# Side-chain changes in a minibinder against a methyltransferase DNA binding domain protein

The target is a bacterial methylated-DNA-[protein]-cysteine S-methyltransferase DNA binding domain-containing protein.

Target sequence: MSIESSPVPLNKTARIEAIIALIPAGRVVSYGQVADLAGLPGRARLVGKVLRETDKVLPWHRVLGAAGTISLPKGSPSFAEQTGRLQREGVVVIGGRVRMKEWQWQPDLAELLFLLPF

Starting binder sequence: SYRRMAKLLARVLIKEFPKYAKHHAAIYEATKAGDLKEAIRLTEAVMKKVTNKKELIYLQYIRNVLVYMLENPGVDKGEDQ

Modelled complex:
Amino acid sequence: MSIESSPVPLNKTARIEAIIALIPAGRVVSYGQVADLAGLPGRARLVGKVLRETDKVLPWHRVLGAAGTISLPKGSPSFAEQTGRLQREGVVVIGGRVRMKEWQWQPDLAELLFLLPF
Amino acid sequence: SYRRMAKLLARVLIKEFPKYAKHHAAIYEATKAGDLKEAIRLTEAVMKKVTNKKELIYLQYIRNVLVYMLENPGVDKGEDQ
């Protein structure tokens, strides 16, 4: 049939998952930054929804709240797991917070978009 | 900043997709000038002409960023200029 591709729909979930899959070990991003990189400014809550619902194995631990906060309840097993994963990658976590100026992923946007499958 | 993002993407469009380079350059200049309504108008206009999928994705990205800036005045405040 036609080899000519159909217009690519705005697949928000796939864009978000692809961005998250590319976050390097030892770097972190905010939910808002993922949304920005996916071309979905203002959609930070959608990023959270995607992470809760995805069937893909993604480095979810590298995604933090604004100001570098681990959004999970302190003392919960999930908080400890995220903290531990970050620490094993060399990220400094203090009081459930990561200094974003130090640890935030700063990809070259043009290069990143060239690599993405969409 | 979102303005910087939109300008970067417009520059990629100028370089990588020459068929509509003049249209992409006009988007770049309107964005640089802070004329968000004109930048959006130009972006939507060229989106009606473009058939290349990657080109359309970049234009959608630009449009989304520009619309967000228009709807959220001051979102780029703190940019040192």

All structures and outcomes here come from comparing computed models, and none is measured.

## Y58I

The first step replaces Y58, which lies in binder helix 4 and rests against target L113, with isoleucine. The result is a variant predicted to bind the target far better.

I58 only grazes target L113 and F114, but contacts appear elsewhere: binder V12 and F17 reach target F114, and binder M47 meets target P7. The bulky tyrosine may have been holding the neighbouring surfaces apart. Y58I is carried forward into the parent sequence, the best design so far and the basis for the next step.

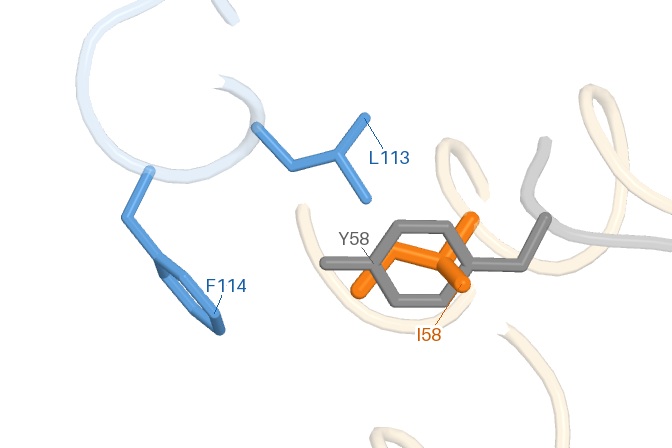
Y58I beside target L113 and F114, with the old side chain in gray, the new one in orange and target residues in blue. Throughout, dashed lines are the polar contacts of just the one model drawn; the text goes by what most predictions agree on, which may be fewer bonds.

## Q60D and Y61H

Two neighbours in helix 4 change together. Binder Q60 contacts target V8 and hydrogen-bonds to its backbone. Binder Y61 hydrogen-bonds to target R15 and the L37 backbone, and also touches A38, G39 and L113. With Q60D and Y61H, the binder is expected to bind about as tightly as the parent sequence.

D60 stays against target V8 and forms a salt bridge with R15. H61 bonds to the backbone of target D36 but retains only G39 among the tyrosine's partners. A gain in charge pairing may offset a loss of packing. Neither change is kept.

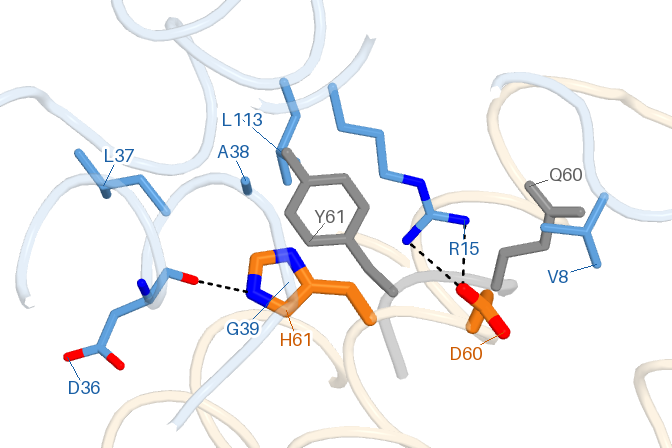
Q60D and Y61H among target V8, R15, D36, L37, G39 and L113.

## I57Y and Y61F

In helix 4, I57, which leans on target F118, becomes tyrosine, while Y61 loses the hydroxyl available for its bonds to target R15 and L37. The predicted outcome of this pair is a more stable complex.

Y57 spans target R15, L113, L116 and F118, and F61 lies against target L37, A38, G39, L109 and L113. Binder I58 settles onto target L113, although binder M47 leaves target P7. Broader coverage of this largely nonpolar surface probably outweighs the lost hydrogen bonds, but the step cannot apportion the credit. Both changes enter the parent sequence.

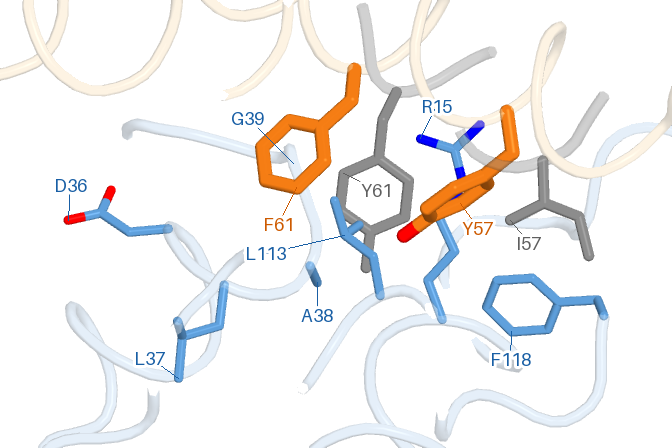
I57Y and Y61F with target R15, L37, A38, G39, L113 and F118.

## V65M and Y68I

Farther along helix 4, V65 brushes target P41, and Y68 covers target P41 and G42. They become methionine and isoleucine, respectively. Against the target, this variant is predicted to perform far worse than the parent sequence.

The model cannot place the binder reliably, so no new contacts are available to explain the drop. Losing a ring that suits a flat proline and glycine surface could matter, as could crowding by methionine. The pair is discarded.

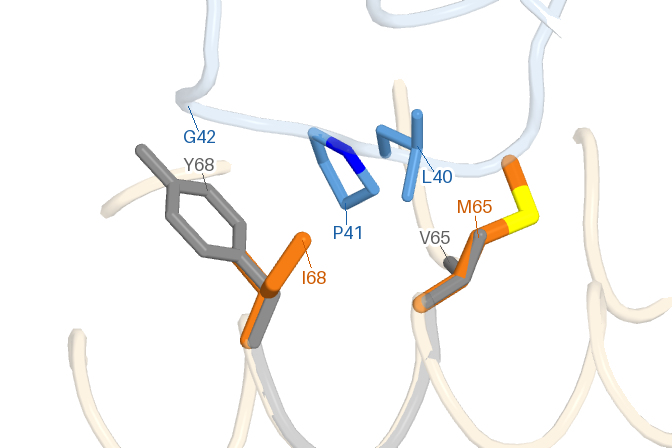
V65M and Y68I, overlaid on the parent's pose, near target L40, P41 and G42.

## Q60D

Aspartate now replaces binder Q60 alone, in a parent sequence where the glutamine hydrogen-bonds to target R15. The computed effect of Q60D on binding is favorable.

D60 forms a salt bridge with target R15 and touches V8. Binder L56 also gains target S6, and binder Y57 gains target P9. Pairing a carboxylate with the arginine plausibly draws the helix toward this target loop. The gain suggests that Y61H masked a benefit earlier, although the surrounding sequence differed. Q60D is carried forward.

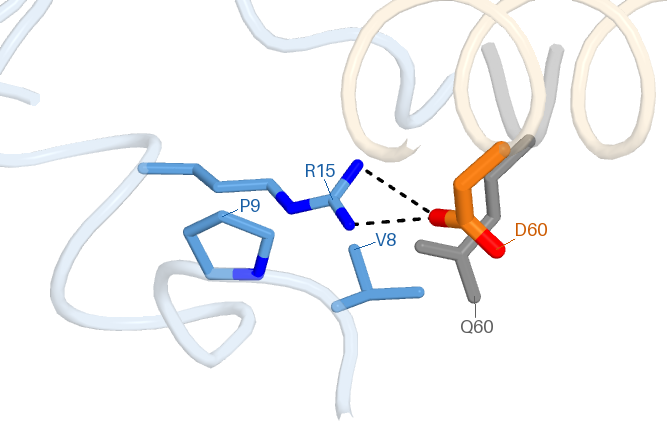
Q60D beside target V8, P9 and R15.

## L8S

In binder helix 1, L8 touches target L109 and is exchanged for a small, polar serine. On balance, the variant is predicted to bind the target about the same.

S8 has no persistent partner. Binder L9 and V12 lose target L113 and A110, respectively, while binder I58 gains target F114. The leucine's contact thus appears dispensable, and the parent sequence stays as it is.

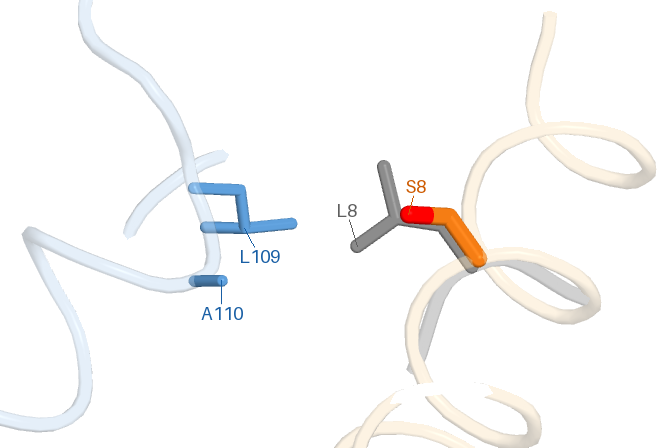
L8S near target L109 and A110.

## K48H and D60R

K48 in binder helix 3, at the fringe of target S5, becomes histidine, and binder D60, paired with target R15 and touching V8, becomes arginine. With K48H and D60R, the binder is expected to bind less tightly.

Neither new residue holds a contact. Binder L56 loses target S6 and V8, and binder K54 trades packing against target L113 for a bond to the F118 backbone. Placing a positive charge opposite target R15 is the likelier cause, though K48H is not tested separately. Both are dropped.

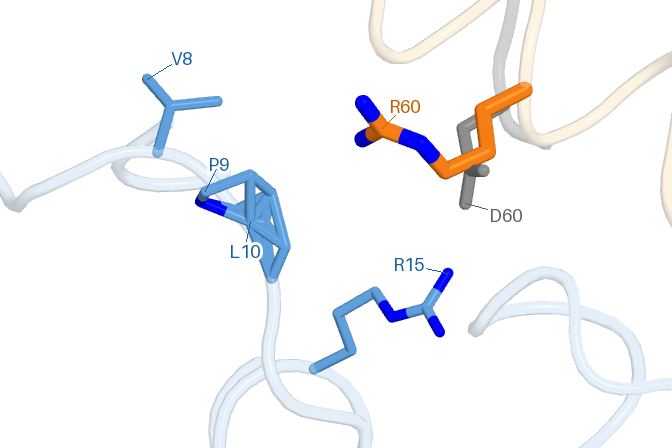
D60R with target V8, P9, L10 and R15.

## V12L

V12 in binder helix 1 sits against target A110 and F114, and leucine lengthens it by one carbon. In the model, V12L leaves the stability of the complex essentially unchanged.

L12 keeps the same partners, while binder L9 loses target L113. The extra bulk seems to find no additional surface to cover, and valine stays.

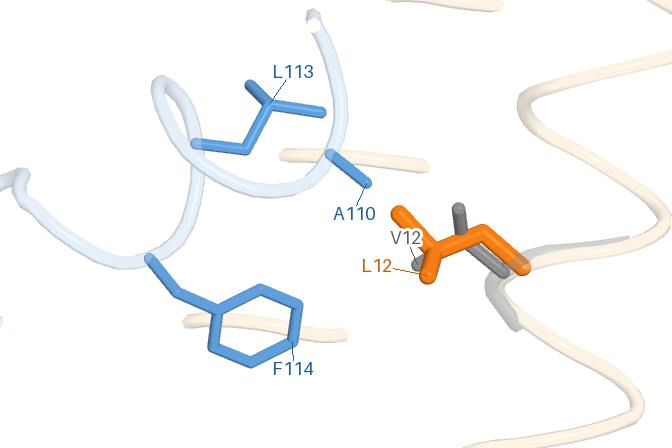
V12L beside target A110, L113 and F114.

## Y2V

At the start of binder helix 1, Y2 hydrogen-bonds to target D36 and lies against both D36 and P41. This step substitutes valine. Against the target, Y2V is predicted to fare worse than the parent sequence.

V2 makes no lasting contact. Valine is short and has no hydroxyl, so it probably can neither reach the proline nor bond to the aspartate. Tyrosine is retained.

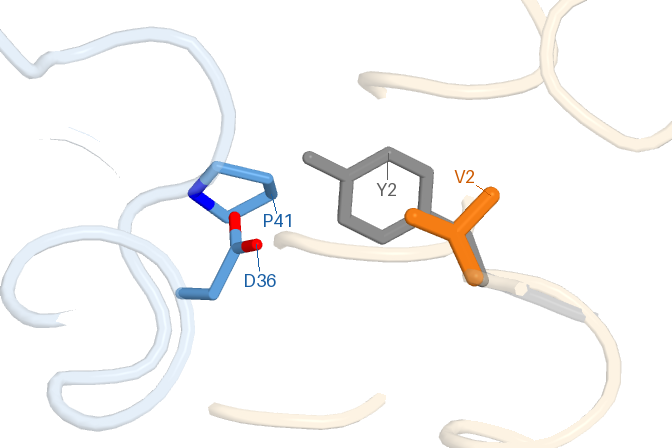
Y2V near target D36 and P41.

## K53I and I58Y

In binder helix 4, K53, which contacts target P9, becomes isoleucine, and I58, which contacts target L113, reverts to tyrosine. The modelled effect on binding is detrimental.

Both positions keep their partners, but binder V12, F17 and K54 lose packing against target A110, F114 and L113, respectively. This partly reverses the first step and supports the idea that tyrosine at 58 props the interface open, although K53I may contribute. Neither change is adopted.

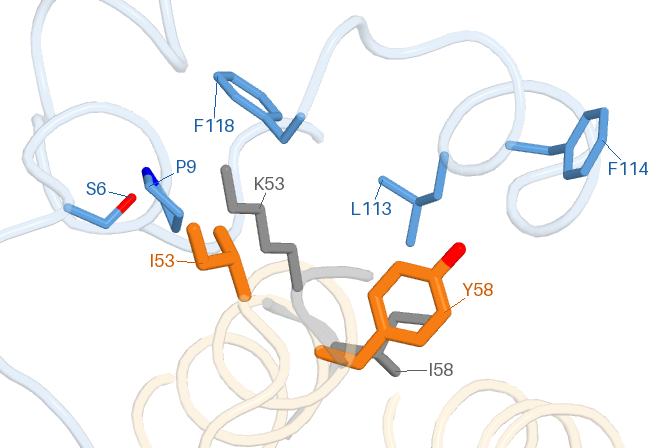
K53I and I58Y with target S6, P9, L113, F114 and F118.

## K54E

K54 in binder helix 4 hydrogen-bonds to the backbone of target L113 and L116 and runs alongside L113, F114 and F118. Glutamate reverses its charge. The resulting variant is predicted to bind the target about equally well.

E54 loses the hydrogen bonds but still touches target F114 and F118. Those bonds may add little because water can satisfy the same groups. The parent sequence keeps lysine.

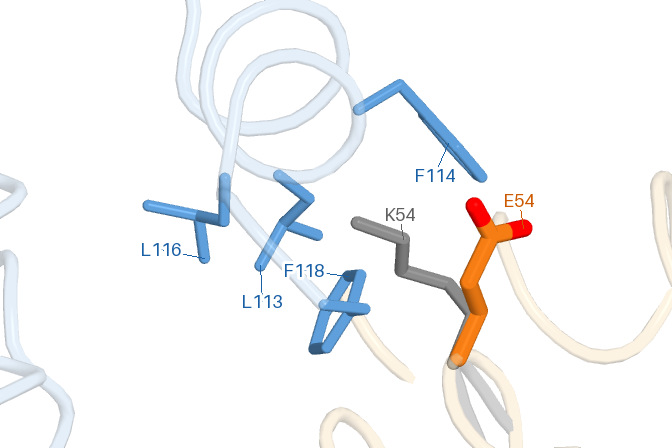
K54E beside target L113, F114, L116 and F118.

## F17D and Y68M

F17, in a binder loop, touches target F114 and becomes aspartate. Y68, in helix 4 over target P41 and G42, becomes methionine. With these changes, weaker binding is expected.

D17 has no stable contact, and M68 retains only target P41. Binder V12, K54 and L56 also lose packing against target A110, L113 and V8, respectively. A carboxylate is a poor partner for phenylalanine, and methionine lacks a flat face, so either change could be responsible. Both are set aside.

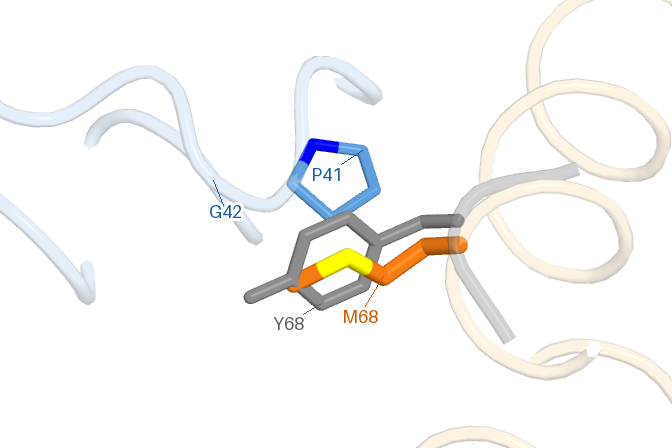
Y68M near target P41 and G42.

## K54F

Binder K54, with its bonds to the backbone of target L113 and L116, is next replaced by phenylalanine. The predicted outcome is a complex about as stable as before.

F54 rests against target L113, F114 and F118, and binder L8 gains target A110. However, binder V12 and F17 lose target F114, and binder F61 loses target A38. The ring appears to redistribute packing without improving it, and it is not kept.

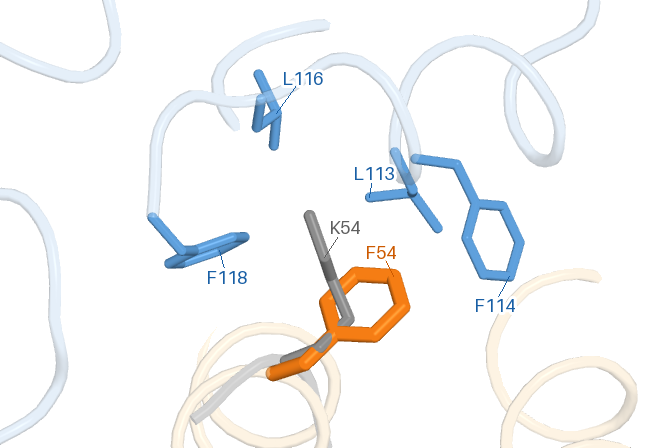
K54F with target L113, F114, L116 and F118.

## K54L

Leucine offers a nonpolar side chain without a ring at the same site, where binder K54 lies along target L113, F114 and F118. Against the target, K54L is predicted to perform on par with the parent sequence.

L54 preserves this packing without the hydrogen bonds, and binder F17 loses target F114. Since basic, acidic, aromatic and aliphatic residues fare alike, the position seems permissive despite its many contacts. Lysine remains.

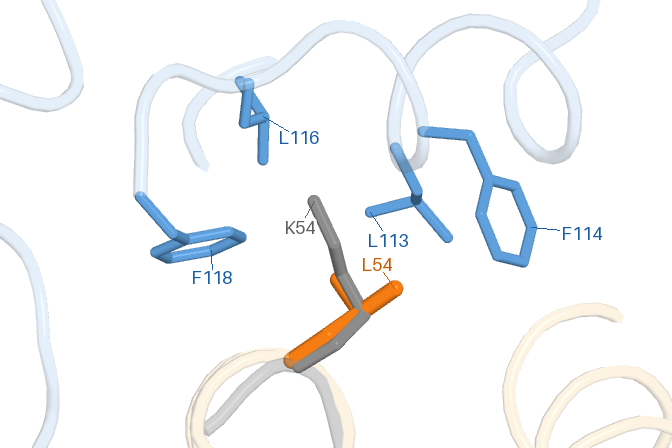
K54L alongside target L113, F114, L116 and F118.

## L8V and T51W

Binder L8, against target L109, shortens to valine, while T51, in a binder loop skimming target S6, grows to tryptophan. The computed effect on binding is neutral.

V8 of the binder still reaches target L109, and W51 remains marginal to target S6. Binder M5 loses target L109, and binder K54 loses its bond to target L116. Both changed sites appear tolerant, consistent with L8S, and neither change is carried forward.

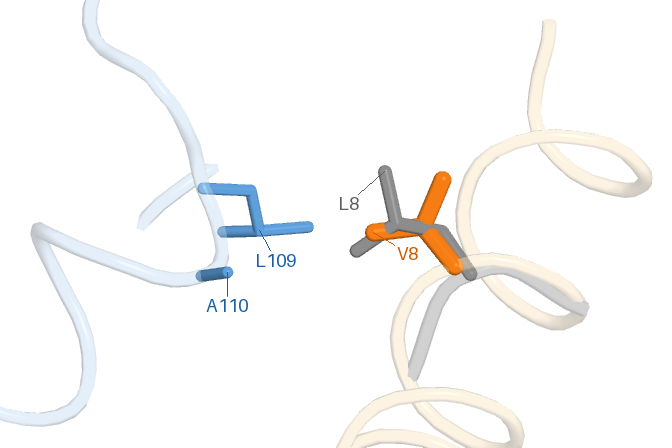
L8V near target L109 and A110.

## Y2A and Y57T

Alanine replaces binder Y2, the partner of target D36 and P41. Threonine replaces binder Y57, which now spans target P9, L10, R15, L113, L116 and F118. Taken together, the changes give a variant predicted to bind far worse.

A2 makes no consistent contact, while T57 bonds to the backbone of target L10 and keeps F118. Binder D60 gains target P9, but binder F17, K54 and L56 lose packing against target F114, L113 and S6, respectively. Removing rings from separate parts of the interface probably compounds the damage. The pair is rejected.

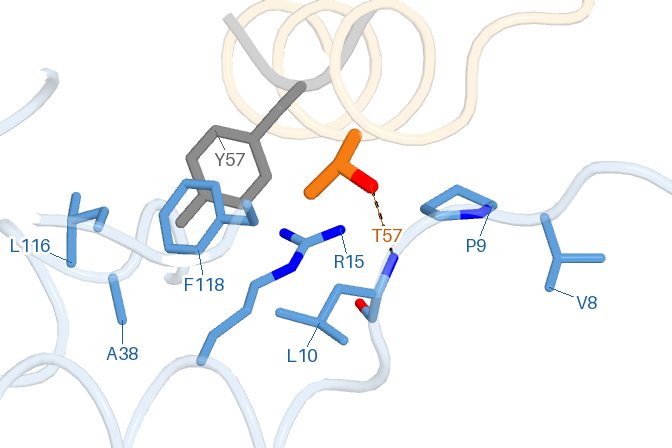
Y57T among target P9, L10, R15, L116 and F118.

## Y57H

Binder Y57, which bridges the target's P9 region and its C-terminal residues, now changes alone to histidine. With Y57H, the binder is expected to bind less tightly.

H57 retains only target F118. Binder L56, D60 and F61 lose target S6, V8 and A38, respectively, although binder K54 gains a bond to the backbone of target F118. The smaller, more polar ring apparently cannot fill the space that tyrosine occupies, and Y57 stays.

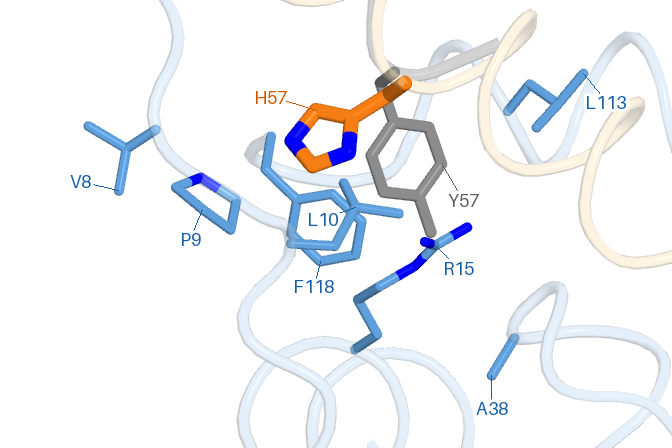
Y57H with target V8, P9, L10, R15, L113 and F118.

## L56Y

L56 in binder helix 4 lies along target S6, P7 and V8 and is replaced by tyrosine. As modelled, L56Y leaves the complex about as stable as it was.

Y56 shifts to target P7, V8 and P9, while binder K54, Y57 and D60 lose target F118, P9 and V8, respectively. The larger residue seems to take over surface that its neighbours already covered. Leucine is retained.

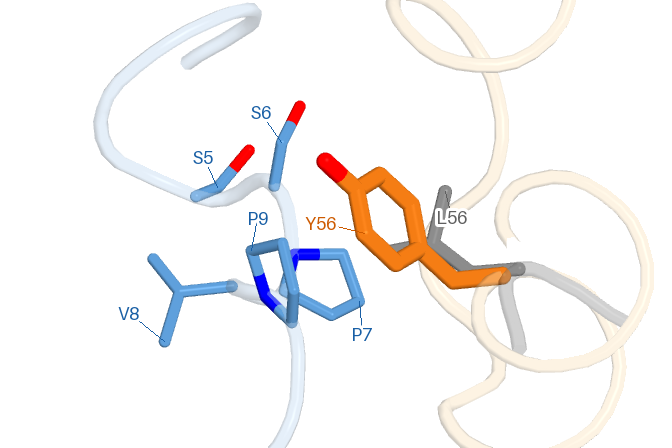
L56Y beside target S5, S6, P7, V8 and P9.

## T51I

Binder loop residue T51, in glancing contact with target S6, becomes isoleucine. Against the target, this variant is predicted to roughly match the parent sequence.

I51 finds no regular partner. Like the tryptophan variant, it suggests that this position is too peripheral to matter much. The change is not kept.

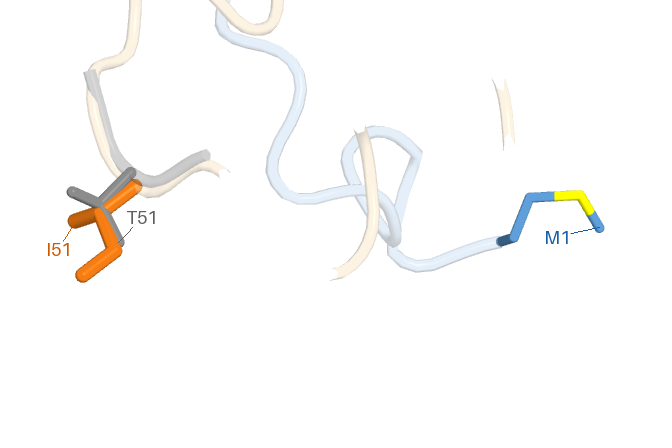
T51I with target M1.

## The resulting design and the target's preferences

The best design overall carries I57Y, Y58I, Q60D and Y61F, all in helix 4. It is predicted to bind far better than the starting sequence, and its interface is modelled with confidence.

Final binder sequence: SYRRMAKLLARVLIKEFPKYAKHHAAIYEATKAGDLKEAIRLTEAVMKKVTNKKELYILDFIRNVLVYMLENPGVDKGEDQ

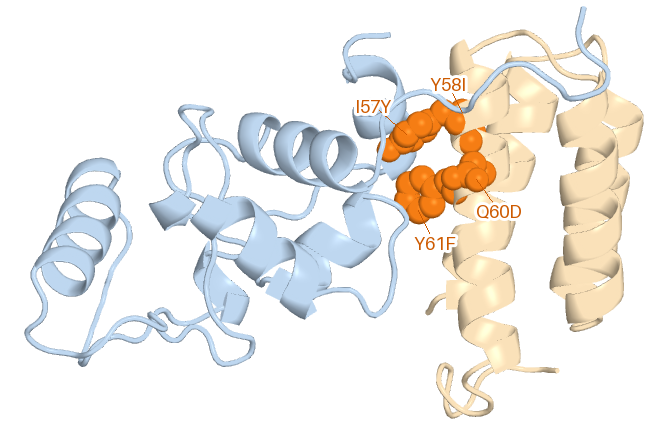
The whole final complex, with the target in pale blue, the binder in pale orange and side chains that differ from the start as orange spheres.

The predictions favor a largely nonpolar face on binder helix 4 with a well-placed negative charge. Position 57 does best with tyrosine, which reaches from target P9 and R15 to L113 and F118. Position 58 prefers a compact isoleucine beside target L113, and position 60 an aspartate opposite target R15. Phenylalanine at 61 suits the patch formed by target L37 to G39, L109 and L113, though its benefit is seen only together with I57Y.

Around this core, the models favor tyrosine at binder position 2, against target D36 and P41. They also support keeping binder F17 against target F114 and binder Y68 over target P41 and G42, with less certainty because these are changed only in pairs. Binder positions 8, 12, 51, 54 and 56 tolerate the replacements tried without a predicted gain.

The predictions argue against smaller side chains at binder positions 2 and 57, tyrosine at 58 and, more tentatively, a positive charge at 60 or the loss of the rings at 17 and 68.